Researcher: The target is a DUF2845 domain-containing protein from Gammaproteobacteria, and the site lies mostly on its beta strands. The binder is a nanobody, numbered sequentially along the chain rather than by an antibody scheme.

The target sequence is: MKTLPCLFAATLLLASTANANTFRCESKLVSVGDRTVEVQRKCGEPASRNFIGYSETTSGRQEMQVEEWVYGPNNGMYHYLRFVGGRLSEIDSQRN

The starting nanobody is: DVQLVESGGGLVQPGGSLRLSCAASGFTFSSYYMGWFRQAPGKEREFIGGISKSGSITYYAVSVKGRFTISRDNSKNTLYLQMNSLRPEDTAVYYCAALSGGSIFRPLSYAYWGQGTLVTVSS

Predicted complex (target, then binder):
């Protein structure tokens, strides 16, 4: 496939978010599943923290608090870390 | 050619229920996190909740927790919002949107938007 492409190259990052399972803050890595305290220990204080609300998992319907931490900018990149129930669930990087 | 079209809005009494649909076309629906927003007259657009690409995780703002349920059917390219126990303060235009990246609660993080559907909760 691929090559559909004419326009796709620069925008392959349209799927830019999804598959990040790790985030590097300088020489340290944090991974999906890490607790907030581990992320803060490795990466320091985020530029901002926001309580978003609650999440529910499939079928289990567990209600867990959702926080979003923002790191950056680093070379114009911002990193949005979403924590579900105190564990890193998603990493989304975007140039602003 | 990207379109998001909301439907299902209307007038309902307090305590009632409505189910909104958002039909998507012109892009690969299953590749996007989707969100619901609402905007009451004179107010800014408010994040209500969102749903992961597969539908396995849903997010809800505190204001709608326990009353609203988001789901999606990727085979039909459709996003849903089930609204129960409706209150007069839920009166707003409801929008679906597709996340391009960034903070899931900020409207500026969303690339594609529907035209909105009006929900009025009044006795």
């Amino acid at each position: 496939m691929k090559t559909l492409p004419c326009l796709f190259a620069a925008t392959l990052l349209l799927a830019s978010t999804a598959n990040a399972n790790t985030f590097r803050c300088e020489s340290k890595l944090v991974s999906v599943g890490d607790r907030t305290v581990e992320v803060q220990r490795k990466c320091g204080e985020p530029a901002s923290r926001n309580f978003i609300g609650y999440s529910e998992t499939t079928s289990g319907r567990q209600e867990m608090q959702v926080e979003e931490w923002v790191y950056g900018p680093n070379n114009g990149m911002y990193h949005y870390l979403r924590f579900v129930g105190g564990r890193l669930s998603e990493i989304d990087s975007q140039r602003n | 050619d990207v379109q998001l079209v909301e439907s299902g809005g209307g007038l309902v009494q307090p305590g009632g229920s409505l189910r909104l649909s958002c039909a998507a076309s012109g892009f690969t629906f299953s590749s996007y996190y989707m969100g619901w927003f609402r905007q009451a007259p004179g107010k800014e657009r408010e994040f209500i909740g969102g749903i992961s690409k597969s539908g396995s995780i849903t997010y809800y703002a505190v204001s709608v927790k326990g009353r609203f349920t988001i789901s999606r059917d990727n085979s039909k390219n459709t996003l849903y919002l089930q609204m129960n126990s409706l209150r007069p303060e839920d009166t707003a235009v409801y929008y679906c949107a597709a996340l391009s990246g960034g903070s899931i609660f900020r409207p500026l993080s969303y690339a594609y938007w529907g035209q909105g559907t009006l929900v009025t909760v009044s006795s």

Modeller: Every structure and binding effect here is a computed prediction, and none is a laboratory measurement. The starting nanobody has no reliable placement on the target, so its contacts are unknown. Each variant is compared with the working design, meaning the best so far.

Researcher: S56Q lengthens a polar side chain in the binder's CDR2. Briefly, what does it do to binding?

Modeller: No real effect is predicted. The placement stays uncertain, so there are no contacts to interpret, and Ser56 stays.

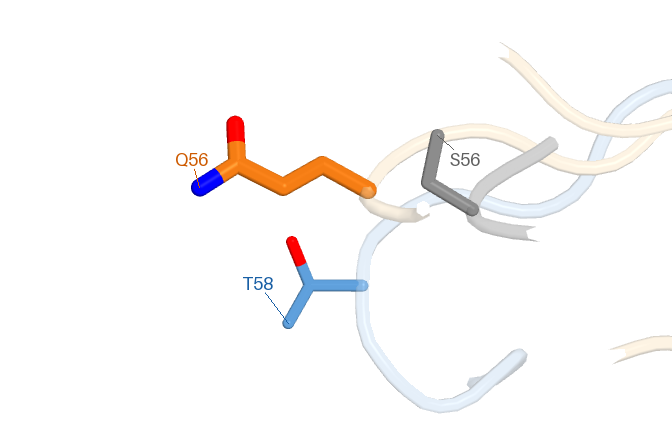
S56Q near target Thr58, with the old side chain gray, the new one orange and target residues blue. Each close-up shows one of several predicted models, with close polar atoms joined by dashes; the description keeps to bonds found in a majority of the models.

Researcher: I104D puts a negative charge in place of a hydrophobic CDR3 residue. Does it reduce the binder's affinity?

Modeller: Yes, predicted affinity decreases. The position may prefer a nonpolar side chain, but without a dependable pose that is a guess. Ile104 stays.

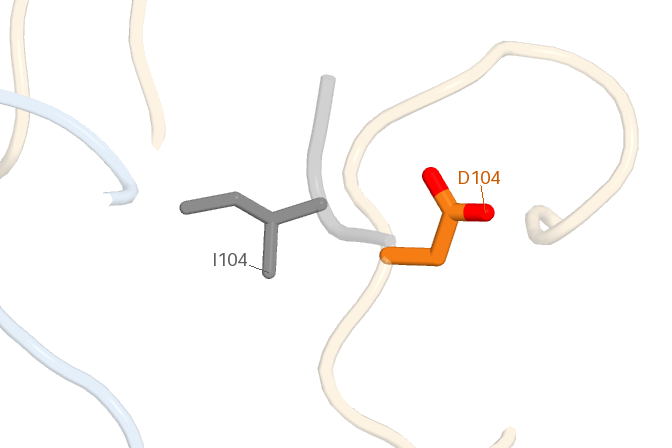
I104D, with the old binder laid onto the new pose and no target residue close enough to draw.

Researcher: G102I and F105I replace a glycine and an aromatic residue in CDR3 with isoleucines. Is binding tightened or loosened?

Modeller: Loosened, by the look of the prediction. The pose is still unresolved and neither mutation can be blamed separately. Both are dropped.

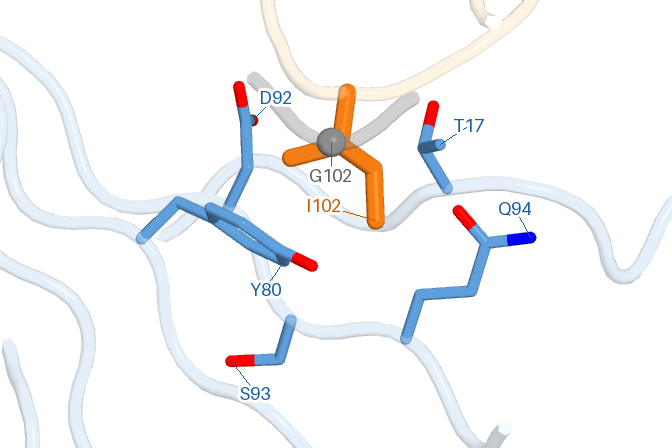
G102I, with target Thr17, Tyr80, Asp92, Ser93 and Gln94.

Researcher: I104F keeps that CDR3 position hydrophobic but makes it aromatic. Predict the consequence for target engagement.

Modeller: Probably no change in modelled engagement, and still no settled pose. Phenylalanine being tolerated where aspartate is not fits a nonpolar preference. The working design keeps isoleucine.

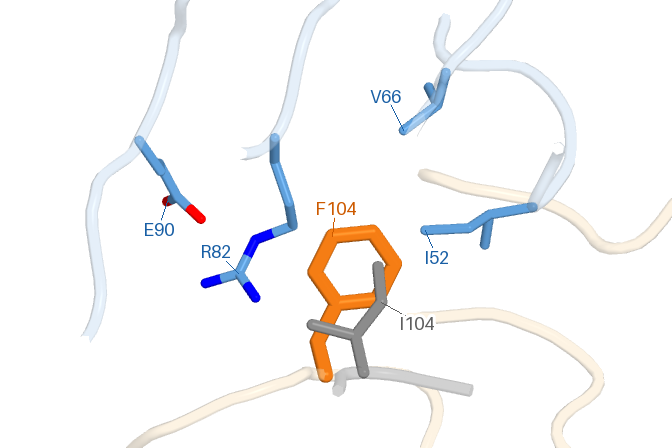
I104F, with target Ile52, Val66, Arg82 and Glu90.

Researcher: G102Q gives the CDR3 glycine a long polar side chain. Is the binder likely to be stickier?

Modeller: No, it is predicted to be less sticky. No trustworthy contacts explain this, though the loop may need glycine's flexibility. Gly102 stays.

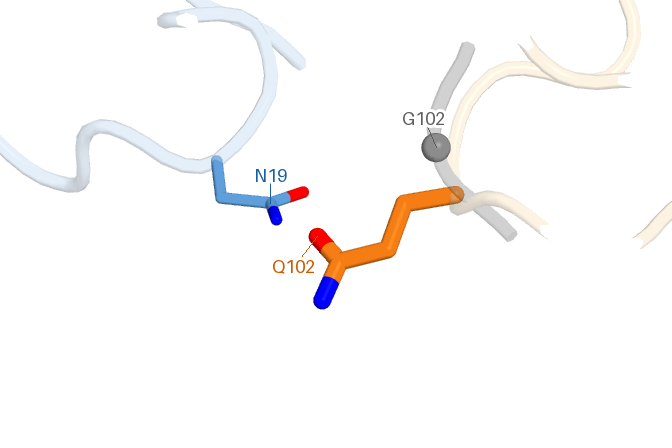
G102Q near target Asn19, with the old binder laid onto the new pose.

Researcher: S103H replaces a small CDR3 serine, its contacts also unknown, with histidine. Briefly, the effect on binding?

Modeller: It improves predicted binding, and the nanobody now has a defined pose. His103 hydrogen-bonds to target Glu68 and rests against target Tyr80. Its ring probably suits this spot by offering both a donor for the carboxylate and a flat face for the tyrosine. S103H enters the working design.

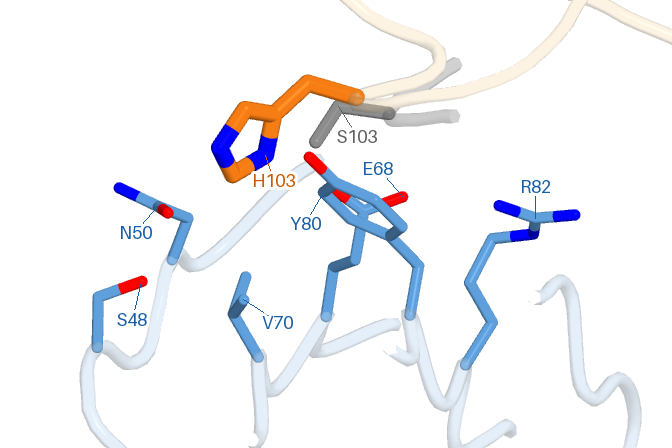
S103H, with target Ser48, Asn50, Glu68, Val70, Tyr80 and Arg82.

Researcher: H103I exchanges that partner of Glu68 and Tyr80 for a branched hydrocarbon. Does it reduce affinity?

Modeller: Yes, computed affinity falls. Ile103 lies against target Asn50 and Val70 instead. Elsewhere, binder Phe47 meets target Ile52 and binder Tyr59 meets target Arg82, but the added packing apparently cannot replace histidine's interactions. His103 stays.

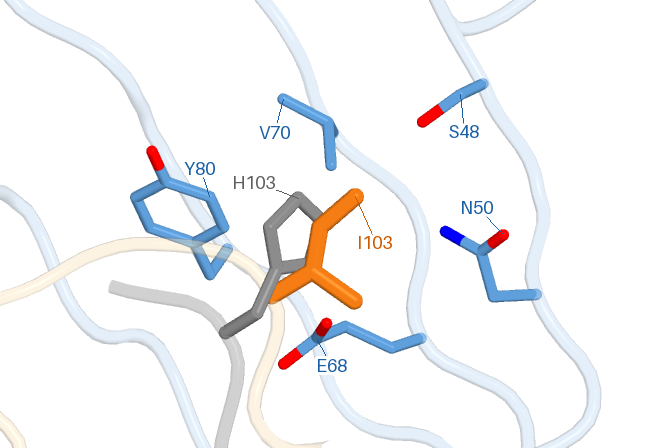
H103I, with target Ser48, Asn50, Glu68, Val70 and Tyr80.

Researcher: Binder Ser52, in CDR2, only grazes target Glu90. With S52N, is binding tightened or loosened?

Modeller: Tightened, as modelled. Asn52 sits against Glu90 and hydrogen-bonds to it, probably because the amide reaches farther than serine's hydroxyl. Binder Tyr59 also gains packing and a hydrogen bond with target Arg82, while the backbone of binder Ile104 loses its bond to target Glu68. S52N is carried forward.

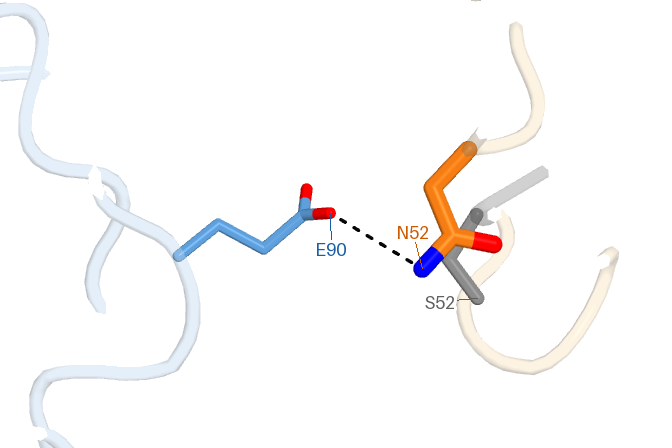
S52N, with target Glu90.

Researcher: Back in CDR3, His103 still contacts target Glu68 and Tyr80. Predict the consequence of H103V for engagement.

Modeller: Far weaker engagement is predicted. Valine touches both residues, but its side chain cannot hydrogen-bond. The binder's Ile104 backbone regains its bond to Glu68, and its Tyr59 loses the bond to target Arg82. Together with the isoleucine result, this suggests that nonpolar contact alone is insufficient at position 103, so histidine remains.

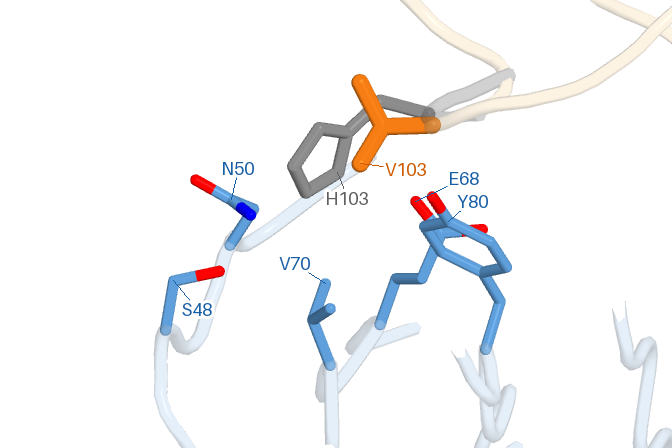
H103V, with target Ser48, Asn50, Glu68, Val70 and Tyr80.

Researcher: Tyr59 in CDR2 lies against target Val66, Arg82 and Glu90, hydrogen-bonding to the latter two. Is Y59E likely to make the binder stickier?

Modeller: No, it is expected to be far less sticky, and the pose becomes unreliable. Glutamate could in principle pair with Arg82, but it removes the ring and probably brings a negative charge too near Glu90. Tyr59 stays.

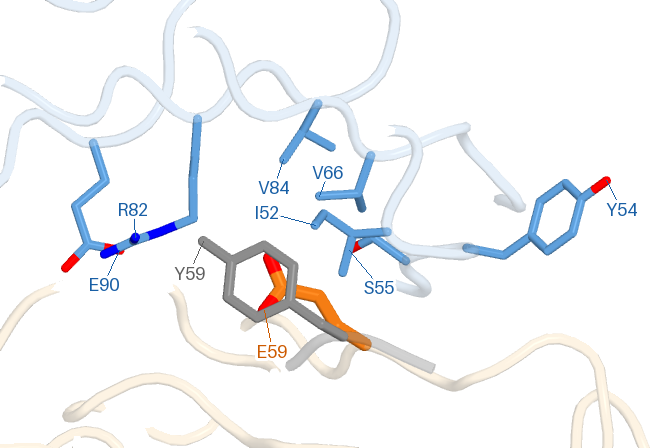
Y59E, with target residues including Val66, Arg82, Val84 and Glu90.

Researcher: Tyr33 in CDR1 just brushes target Glu90, and the backbone of Gly102 in CDR3 hydrogen-bonds to target Gln94. Briefly, Y33F with G102Q, and binding?

Modeller: The pair greatly impairs predicted binding and leaves no clear placement. G102Q is a suspect because it was unfavorable alone in the starting design, but this variant cannot separate it from the loss of the tyrosine hydroxyl. The working design is unchanged.

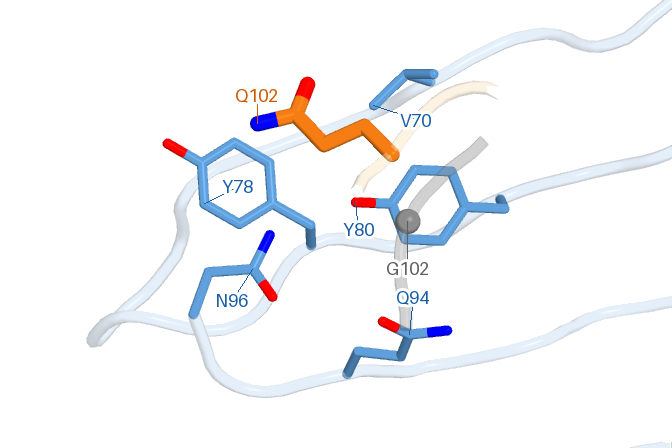
G102Q, with target Val70, Tyr78, Tyr80, Gln94 and Asn96.

Researcher: Phe105 in CDR3 leans on target Asn50 and Ile52. Does F105P reduce affinity?

Modeller: Yes, predicted affinity drops sharply, and the pose is no longer dependable. Proline removes the aromatic surface and restricts the backbone, either of which could unseat the loop. It is not adopted.

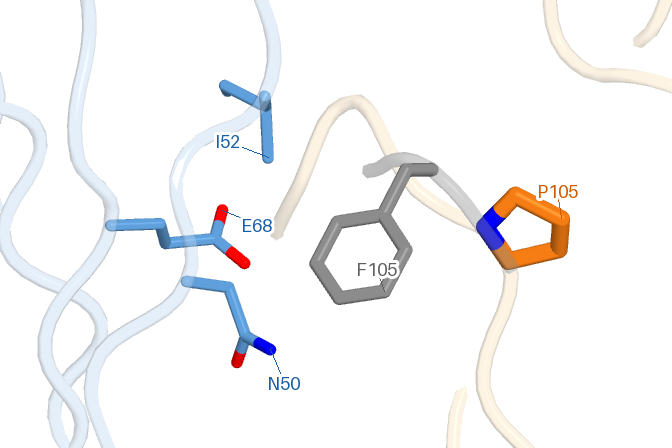
F105P laid onto the earlier design's pose, with target Asn50, Ile52 and Glu68.

Researcher: Now Y33F comes with L99Q in CDR3. Binder Tyr33 has only marginal contact with target Glu90, as binder Leu99 does with target Asp92. Is binding tightened or loosened?

Modeller: Tightened, according to the prediction. Phe33 skims target Arg82 and Glu90, Gln99 still hardly reaches Asp92, and the binder's Ile104 backbone recovers its hydrogen bond to target Glu68. That bond also returned with the unfavorable H103V, so the contacts do not really explain the gain. Neither mutation can be credited alone, and both join the working design.

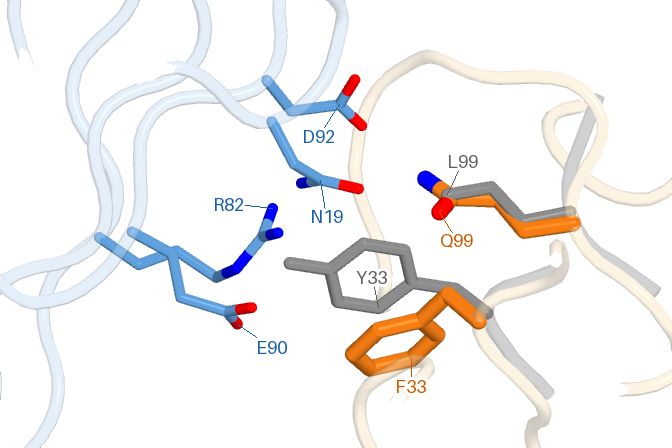
Y33F and L99Q, with target Asn19, Arg82, Glu90 and Asp92.

Researcher: Binder Gly102 still bonds to target Gln94 through its backbone. Predict the consequence of G102V for engagement.

Modeller: Probably much weaker engagement, with no credible pose in the model. Every variant with a side chain here has fared worse, whether polar or nonpolar. That suggests CDR3 needs glycine's small size or its unusual backbone angles, and Gly102 stays.

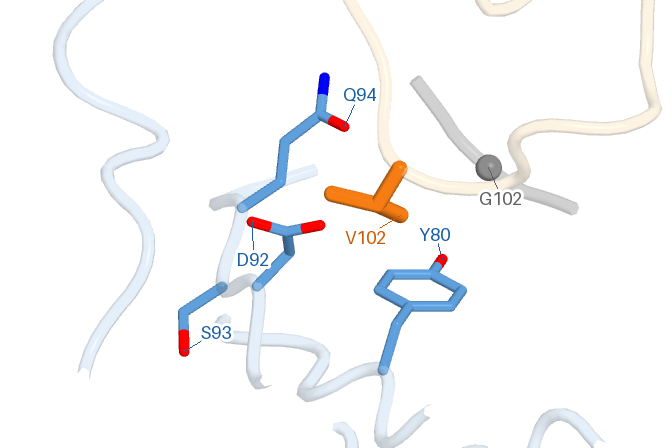
G102V, with target Tyr80, Asp92, Ser93 and Gln94.

Researcher: Ile57 in CDR2 rests on target Glu90. Is I57Y likely to make the binder stickier?

Modeller: No, the prediction is less sticky, even though tyrosine reaches target Val84 and Ser89 as well as Glu90. The contacts do not account for the loss, and touching more residues need not mean a better fit. Ile57 stays.

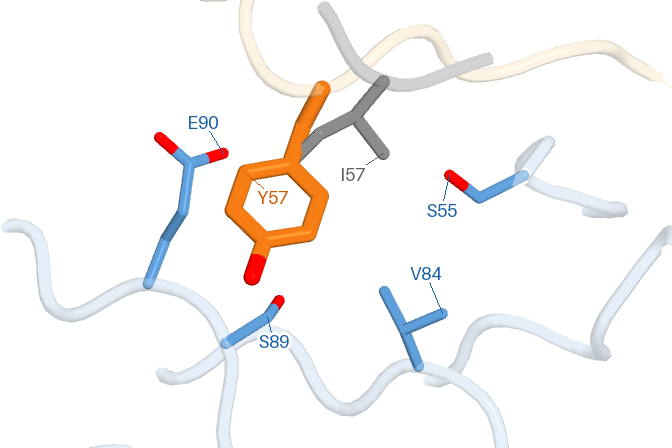
I57Y, with target Ser55, Val84, Ser89 and Glu90.

Researcher: F105W enlarges the CDR3 ring that lies on target Asn50 and Ile52. Briefly, what happens to binding?

Modeller: Predicted binding improves. Trp105 keeps both contacts and adds a hydrogen bond to target Glu68, plausibly through the indole NH that phenylalanine lacks. Binder Ile57 also gains contact with target Ser89, and binder Lys65 with target Gln62. F105W joins the working design.

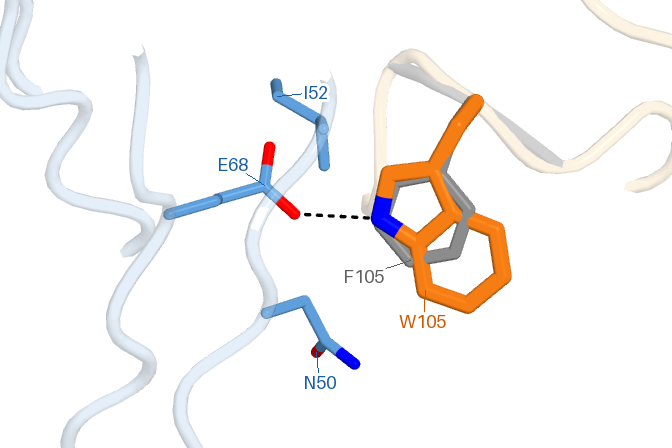
F105W, with the old binder laid onto the new pose, beside target Asn50, Ile52 and Glu68.

Researcher: Binder Tyr59 now sits against target Val66 and Arg82 and hydrogen-bonds to target Glu90. Does Y59E reduce affinity in this background?

Modeller: Yes, computed affinity again falls steeply, and the placement becomes uncertain. The gains elsewhere apparently cannot offset losing the ring and putting an acid near Glu90. Tyr59 is retained.

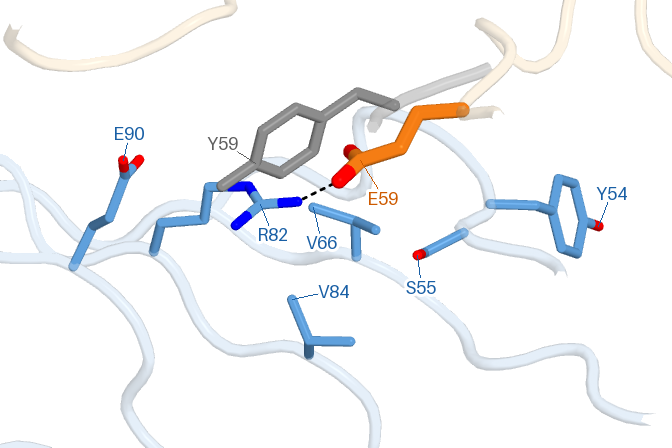
Y59E, with target Tyr54, Ser55, Val66, Arg82, Val84 and Glu90.

Researcher: Binder Asn52 bonds to target Glu90, while binder Trp105 covers target Asn50 and Ile52 and bonds to Glu68. With N52H and W105S together, is binding tightened or loosened?

Modeller: Greatly loosened, as modelled. His52 still touches Glu90 but bonds to target Asn19 instead, and Ser105 scarcely reaches target Ile52. Binder Ile57 loses its packing with target Ser89 and Glu90, as does binder Tyr60 with target Gln62. Binder Thr58 gains bonds to the backbone of target Glu56, and binder Lys65 meets target Glu63. Losing the large ring and these two residues' bonds to the glutamates probably outweighs those gains, though each mutation's share is unknown. Neither is kept.

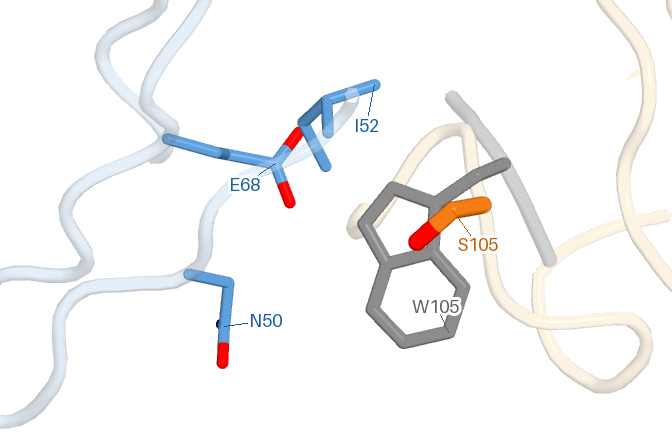
W105S, with target Asn50, Ile52 and Glu68.

Researcher: Which design is best overall?

Modeller: The one carrying Y33F, S52N, L99Q, S103H and F105W. It is predicted to bind far better than the start, and its interface is modelled with confidence.

Its sequence is: DVQLVESGGGLVQPGGSLRLSCAASGFTFSSYFMGWFRQAPGKEREFIGGINKSGSITYYAVSVKGRFTISRDNSKNTLYLQMNSLRPEDTAVYYCAAQSGGHIWRPLSYAYWGQGTLVTVSS

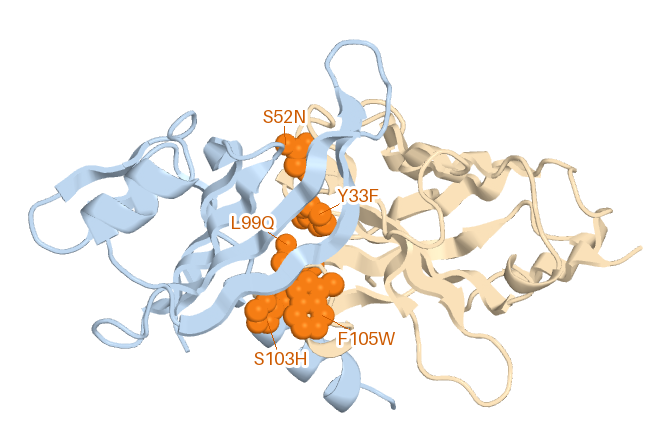
The whole final complex, with the target pale blue, the binder pale orange and side chains that differ from the start as orange spheres.

Researcher: What does this target want from a binder?

Modeller: The predictions favor side chains that pack against its strands while donating hydrogen bonds to its glutamates. In CDR3, that means histidine at 103 and tryptophan at 105. Both bond to target Glu68, with histidine against target Tyr80 and tryptophan over target Asn50 and Ile52. Between them, Ile104 contacts target Ile52 and Arg82, and a hydrophobic residue seems preferred there. Glycine is favored at 102, where the backbone bonds to target Gln94.

In CDR2, the predictions favor asparagine at 52 and tyrosine at 59, both bonding to target Glu90, with the tyrosine also covering target Val66 and Arg82. Isoleucine is preferred to tyrosine at 57. The binder's Phe33 and Gln99 are supported only as a pair. Its Thr58 and framework residues, including Tyr60, Val62 and Lys65, extend the modelled interface across target Phe51, Tyr54, Ser55, Glu56 and Gln62, though no variant tests them.

The predictions argue against acids at binder positions 59 and 104, side chains at 102, aliphatic replacements for His103, and giving up the aromatic ring at 105.